Changing a nanobody against a winged helix-turn-helix protein

The target was a winged helix-turn-helix domain-containing protein from Actinomycetes, possibly just one domain of it.

Target sequence: MPPAPFRAQRSPSDRPCQSKHAPANIHLQVLEAGVDEDIPTGDELVALLATLASPHRMRVVAALAGGRNYVSQLARDLGISRALLQVHLKKLEASGLVVSSLEVSEDGKAMNYYELVPFSVRLTPETIERASATLTP

Starting nanobody, numbered sequentially along the chain: QVQLVESGGGLVQPGGRLRLSCAASGFSSPPQVMQWYRQSPGTERELVAAIRLDSGKTDYGDSVKGRFTISRDNAKTTVYLEMNSLKPEDTATYYCSALKFGTAYWGRGTQVTVSS

Predicted complex (target, then binder):
């Protein structure tokens, strides 16, 4: 029965675990301004707003926010004709807000999917003032 | 001022490979999608590949699927097109394009020629 050494090393308590706290907290205060925020020029903002100035296109964007979908199912979900939906999808796609892909289903059918390209634009009098400085005549 | 500058084009034999680059500068924030198009004399401009800059998700034209790969760098300032198993039908001017909220930006193009 050898006695265990009474002197334990001081390794666990020599350094407090506070070094990661201070520098990250200071920089995190700036991140509330939106690191993922899109910053359009004036002409880009005008084009974006024109694309979104449609109840149909707003509903398409909203429906795709929950995930990609086929054209036929999306038309049923929105309660509009497939032809009308395709007009709006084409406009959204030309603006870079949706992308399409063709996939083959398990039963061999070609399925045309649309998926939202996420965006985040802050729209305030201040951001409009900044964007307006870059408008072309 | 937005600029898209393509490089890496050239002459290659059938079955060869090339890597195209597109350097983007002057964007106030990254565009949503970057793309490669190509055009041969007497044909319409054709989408080759697209990449979403937020996720890296890709899409390809049917004629290049399985042979070409689009990718991006970590800084989202350069987009690449790896072209393998090249065929004479791939001969074209290749253009880089970016879409940002309905505004399209285009590079000047780089020539790719596949010939024996």
């Amino acid at each position: 029965m050898p006695p265990a050494p009474f002197r334990a090393q001081r390794s666990p308590s020599d350094r407090p675990c506070q070094s990661k706290h201070a520098p990250a907290n200071i920089h995190l205060q700036v991140l509330e301004a939106g690191v993922d925020e899109d910053i359009p020029t004036g002409d880009e903002l005008v084009a974006l707003l024109a694309t979104l100035a449609s109840p149909h296109r707003m509903r398409v964007v909203a429906a795709l926010a929950g995930g990609r979908n086929y054209v036929s199912q999306l038309a049923r979900d929105l309660g509009i004709s497939r032809a009308l939906l395709q007009v709006h999808l084409k406009k959204l796609e030309a603006s870079g807000l949706v992308v399409s892909s063709l996939e083959v289903s398990e039963d061999g059918k070609a399925m045309n999917y649309y998926e939202l390209v996420p965006f985040s634009v802050r729209l305030t009098p201040e951001t409009i003032e900044r964007a307006s400085a870059t408008l072309t005549p | 001022q937005v600029q898209l500058v393509e490089s890496g084009g050239g002459l290659v034999q059938p079955g060869g490979r090339l890597r195209l680059s597109c350097a983007a500068s002057g964007f106030s924030s990254p565009p949503q999608v970057m793309q490669w198009y190509r055009q041969s004399p007497g044909t319409e401009r054709e989408l080759v590949a697209a990449i979403r800059l937020d996720s890296g998700k890709t899409d390809y034209g049917d004629s290049v699927k399985g042979r070409f790969t689009i990718s991006r760098d970590n800084a989202k300032t350069t987009v690449y097109l790896e072209m393998n198993s090249l065929k004479p039908e791939d001969t074209a001017t290749y253009y880089c394009s970016a879409l940002k909220f309905g505004t399209a930006y285009w590079g000047r193009g780089t020539q790719v020629t596949v010939s024996s």

All structures here were predicted, and every effect on binding was computed from them rather than measured.

The first candidate made D59N + F101G in the starting nanobody, which served as the reference. D59, in CDR2, only grazed the target's S100, while F101, in CDR3, lay against target residues D38, P40, L48, L97, F119 and V121. The candidate was predicted to bind far worse, and the model could not place it reliably. Stripping the ring from that largely hydrophobic patch was the likely cause, though the two changes were not separated.

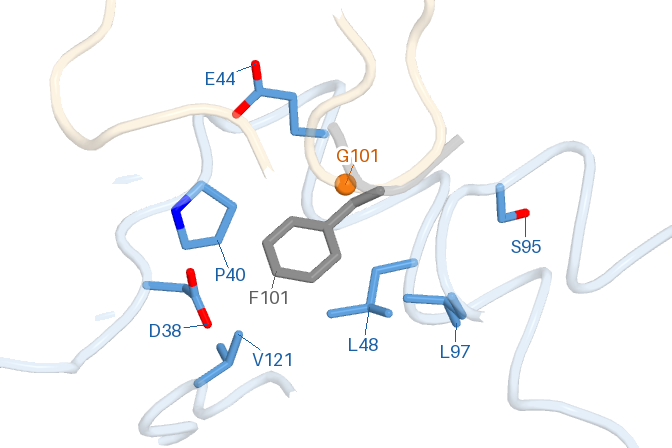
F101G laid onto the reference pose near target L48, L97 and V121, with the old side chain gray, the new one orange and target residues blue. Here and below, any dashes link polar atoms that lie close in one sampled model; the text follows the consensus of the predictions, so the two can differ.

F101D, on its own, replaced the same ring with a short acidic side chain. It ranked far lower, with no dependable binding position. Aspartate would probably have put a negative charge among greasy side chains and close to the target's own acidic D38.

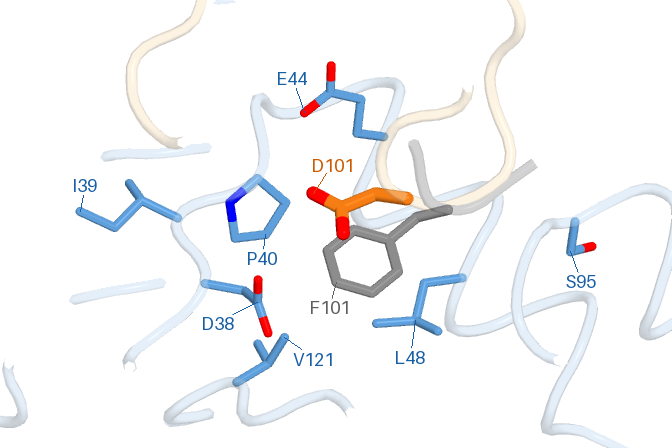
F101D laid onto the reference pose, with target D38, P40, L48 and V121.

Next came S29R + K57R + Y105W, one change in each binding loop. S29 touched target D38 and I39 and hydrogen-bonded to the I39 backbone. K57 formed a salt bridge with target E115 but sat near the like-charged R68, and Y105 hydrogen-bonded to target E44. By the model, this candidate was far less likely to bind. Its placement was uncertain, and although all three new side chains were bulkier, none could be singled out.

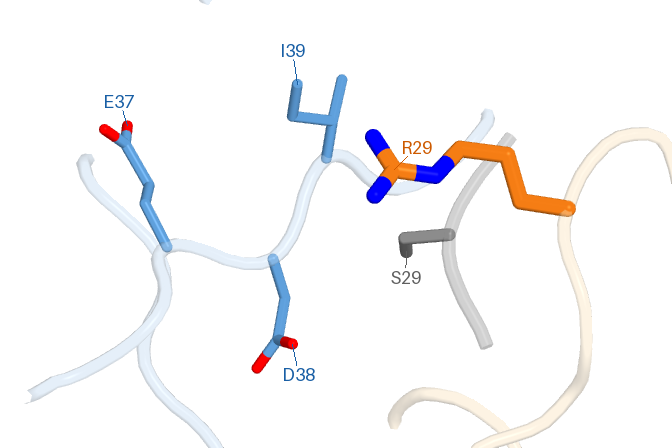
S29R beside target E37, D38 and I39.

K100A shortened a CDR3 lysine that rested against target E44, formed a salt bridge with it and hydrogen-bonded to the backbone of target I39. The result was a poorer predicted binder that the model could not dock with confidence. Alanine has neither the reach nor the charge to pair with E44, which probably explained the drop.

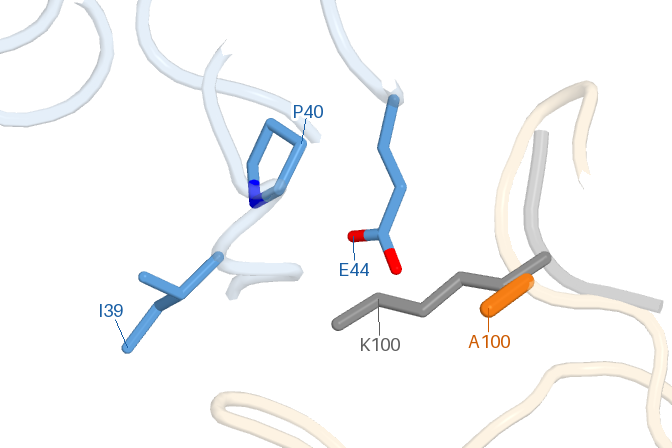
K100A laid onto the reference pose, with target I39, P40 and E44.

G102I + Y105V put two branched hydrophobic residues into CDR3. G102 had made a backbone-to-backbone hydrogen bond with target S95, and Y105 had its bond to target E44. The pair ranked far lower and yielded no trustworthy complex. Isoleucine may have crowded the close backbone approach, valine could not replace the tyrosine's hydroxyl, and either might have been responsible.

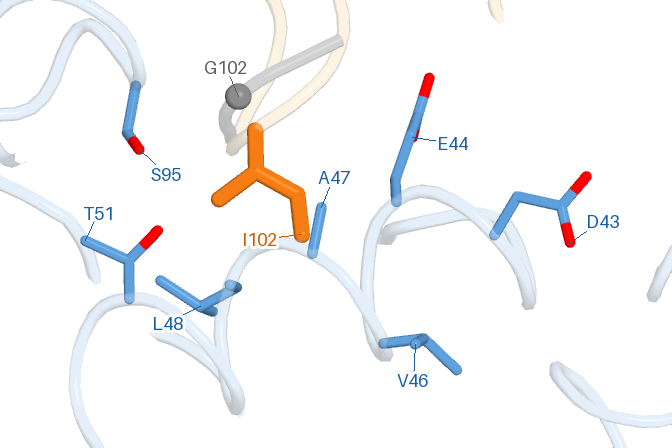
G102I laid onto the reference pose, among target E44, A47, L48 and S95.

Q32K changed a CDR1 glutamine that leaned on target V117. This candidate was predicted to bind better and became the reference. The lysine kept the V117 contact, and added a salt bridge with target D38 and a hydrogen bond to the backbone of target P118. Its shape seemed to suit the spot, with a carbon chain to lie along the valine and a positive tip to meet the acid.

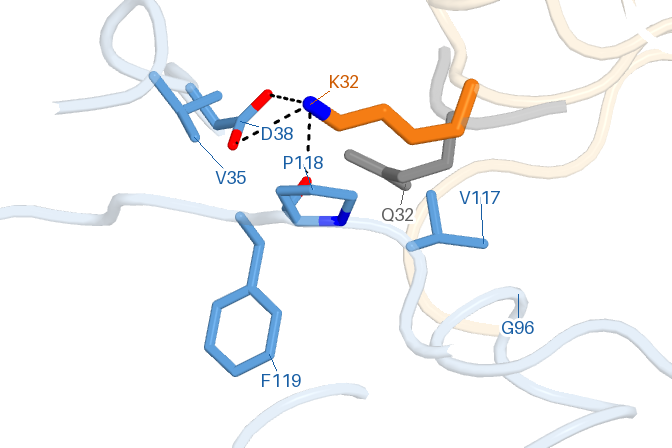
Q32K with target D38, V117, P118 and F119.

K100R + F101V altered two CDR3 neighbors. K100 still held target E44 and I39, while F101 covered its hydrophobic patch, touched E44 and shared a backbone hydrogen bond with target S95. The candidate ranked higher, and both changes were carried forward. Arginine preserved the lysine's interactions, and valine touched a smaller set of target residues: D38, L48 and F119.

The nanobody also shifted on the target. Its K32 settled against target D38, V33 reached target V117 and framework Y37 bonded to target E93, while S28 let go of target I39 and S29 lost touch with D38. A smaller but still hydrophobic residue at 101 may have allowed this new fit, although the arginine could also have contributed.

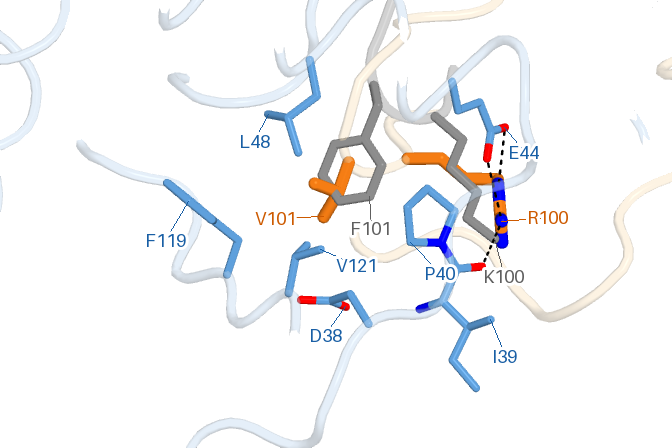
K100R + F101V with target D38, I39, E44, L48 and F119.

The next candidate was D59N + G102A + A104Y. In the shifted pose, D59 hydrogen-bonded to target Y113, G102 bonded through its backbone to target S95, and A104 touched target A94 and shared a backbone bond with it. Predicted binding was about the same, so the reference stayed.

N59 only brushed target S100 and S101. A102 traded the S95 bonds for contact with target A47, L48 and L97, and Y104 lay over target A94, S95 and G96 and bonded to the E93 backbone. Elsewhere, binder S28 regained its bond to target I39 while Y37 lost its bond to target E93. Gains and losses may simply have cancelled.

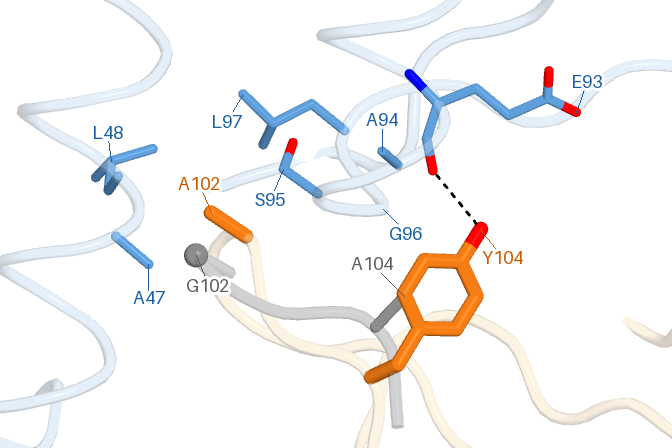
G102A + A104Y with target A47, L48, E93, A94 and S95.

T103D changed a CDR3 threonine whose backbone paired with that of target S95. It made a far poorer predicted binder. The aspartate kept that bond, but neighboring G102 lost one of its bonds to S95, and framework D62 lost contact with target V104. A plausible reason was that a negative charge near target E44 unsettled the loop.

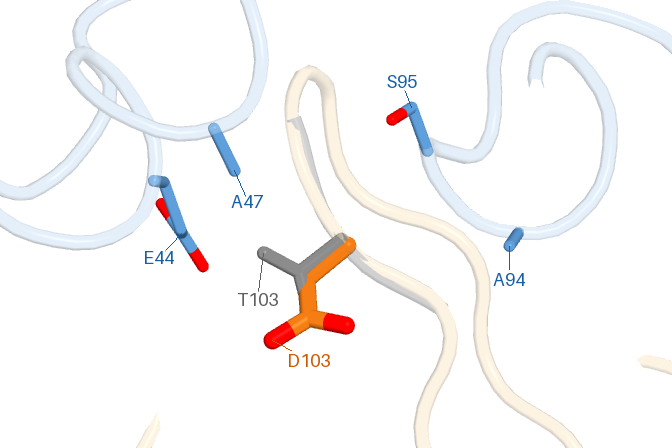
T103D near target E44, A47, A94 and S95.

R100Q swapped the arginine that bridged to target E44 and bonded to the I39 backbone for a neutral polar residue. The model judged it far less likely to bind. Glutamine made only glancing contact with target E44, S95 and G96, and binder G102 again lost a bond to S95. Together with K100A, this suggested that the position needed a positive charge, and that hydrogen-bonding ability was not enough.

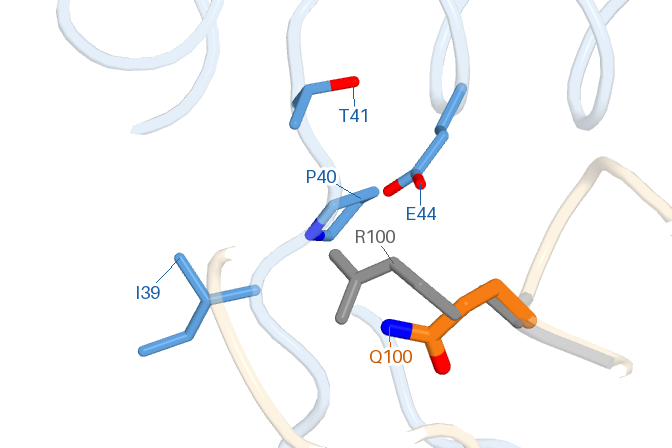
R100Q with target I39, P40, T41 and E44.

L53P + V101L + A104W followed. L53, in CDR2, had no lasting contact with the target, V101 sat against target D38, L48 and F119, and A104 met target A94. This combination ranked far lower, and no reliable pose emerged. Proline might have distorted CDR2, but the cause remained unclear. Size alone was a weak explanation, since 101 had earlier held phenylalanine and 104 had accepted tyrosine.

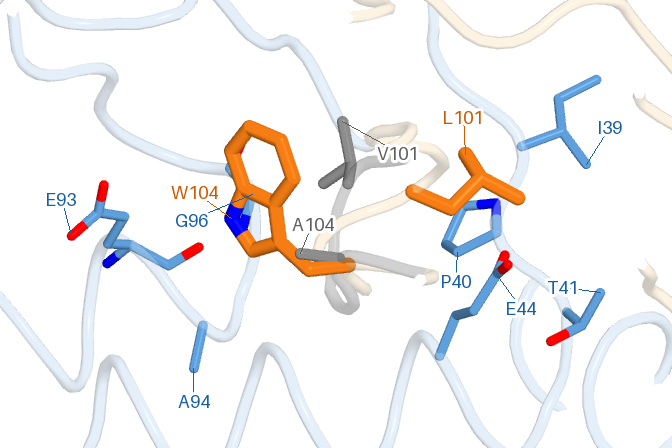
V101L + A104W laid onto the reference pose, with target P40, E44, E93 and A94.

S28R + G102K introduced two long, positive side chains. S28, in CDR1, only skimmed target T41, whereas G102 held its backbone against target S95. The candidate was predicted to bind far worse and could not be placed with confidence. As with isoleucine earlier, there may have been too little room at 102, though the arginine's part was unknown.

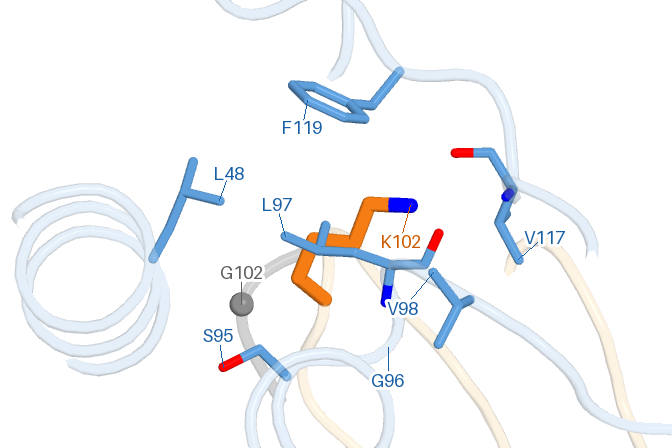
G102K laid onto the reference pose, near target L48, S95, L97 and F119.

In Q35N + L99R + R100K, the outgoing Q35 lightly touched target V99, binder L99 rested on target G96, and R100 engaged target E44 and I39. The candidate ranked far lower. N35 had no stable contact, R99 touched target G96 and V99, and K100 kept the salt bridge but not the I39 bond. The binder also lost the salt bridge from R52 to target E115 and a bond from G102 to target S95, and its D62 came close to the like-charged target E103. Lysine had served at 100 before, so the other changes or the combination may have been at fault.

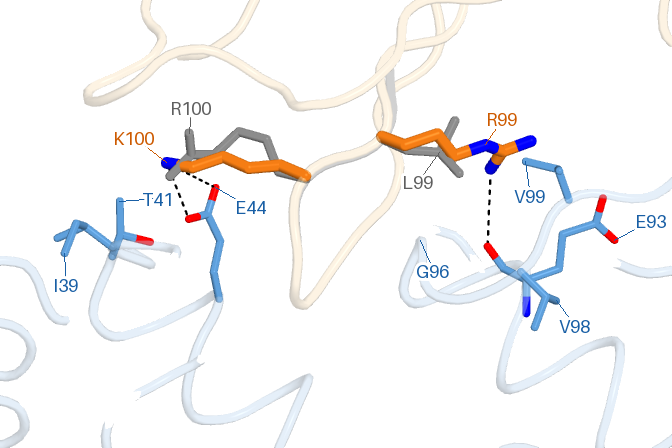
L99R + R100K with target I39, E44, G96 and V99.

R52F replaced a CDR2 arginine that formed a salt bridge with target E115. By the model, this candidate was more likely to bind, and it became the reference. The phenylalanine made only faint contact with target V99 and E115, so the contacts did not explain the gain.

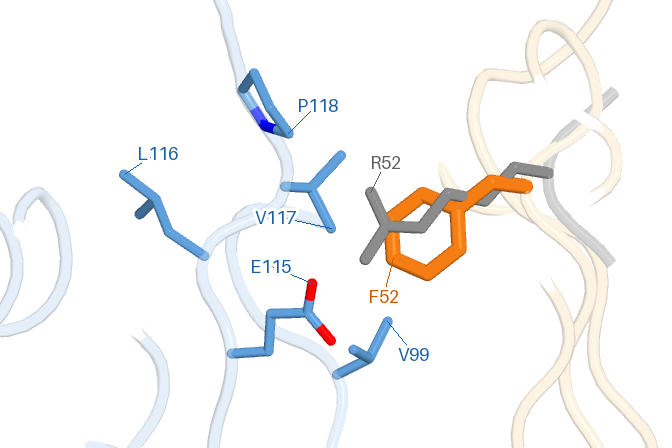
R52F near target V99, E115 and V117.

S28T + T103V + A104T placed three small, branched residues. S28 by now had no persistent target contact, T103 paired its backbone with target S95, and A104 touched and paired with target A94. The candidate was a better predicted binder, and all three changes were kept.

T28 just reached target I39 and T41. V103 retained the backbone bond and added contact with target E44, while T104 kept its hold on A94 and gained hydrogen bonds to the backbones of target E93 and G96. Binder D59 also bonded to target S101. The closer fit of CDR3 was a likely source of the gain, but no change was tested alone.

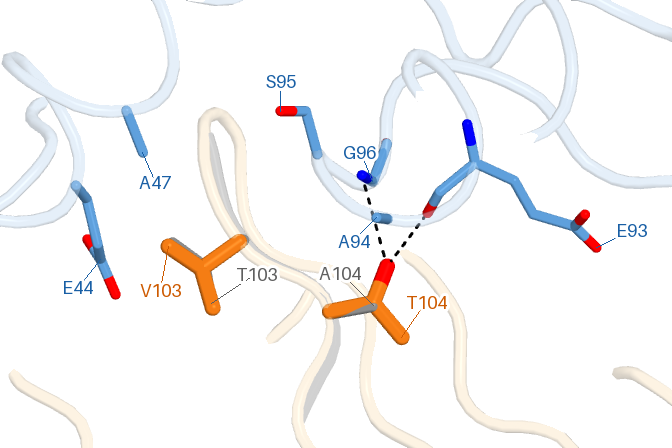
T103V + A104T with target E44, E93, A94, S95 and G96.

That candidate was the best overall, carrying S28T + Q32K + R52F + K100R + F101V + T103V + A104T. It ranked far higher than the starting nanobody, and its predicted interface was confident.

Final sequence: QVQLVESGGGLVQPGGRLRLSCAASGFTSPPKVMQWYRQSPGTERELVAAIFLDSGKTDYGDSVKGRFTISRDNAKTTVYLEMNSLKPEDTATYYCSALRVGVTYWGRGTQVTVSS

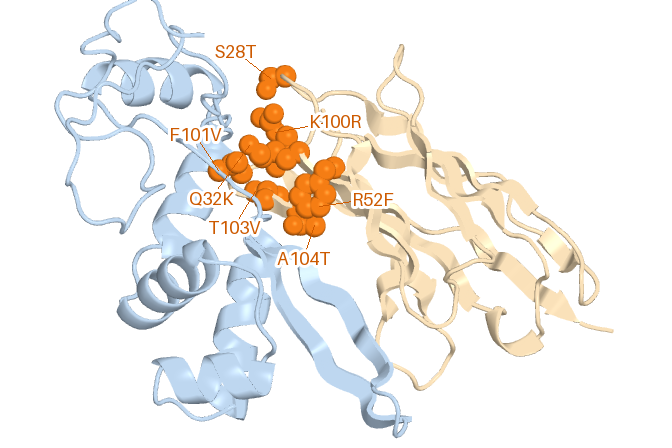
The whole final complex, with the target pale blue, the binder pale orange and the side chains that differ from the start as orange spheres.

Against this target, the predictions favored long, positive side chains at binder positions 32 and 100, facing target D38 and E44. Between those acids, position 101 suited a hydrophobic residue against target L48 and F119, with valine in the best design. The CDR3 backbone from 102 to 104 ran along target A94 and S95, where glycine, valine and threonine made the best-ranked combination. That design also kept K57 paired with target E115 and Y105 bonded to target E44, and did better with phenylalanine than arginine at 52.

The predictions argued against removing the charge at binder position 100 or putting aspartate at 101 or 103. Glycine at 101, large residues at 102 and replacements for Y105 also looked risky, though these were tried only alongside other changes.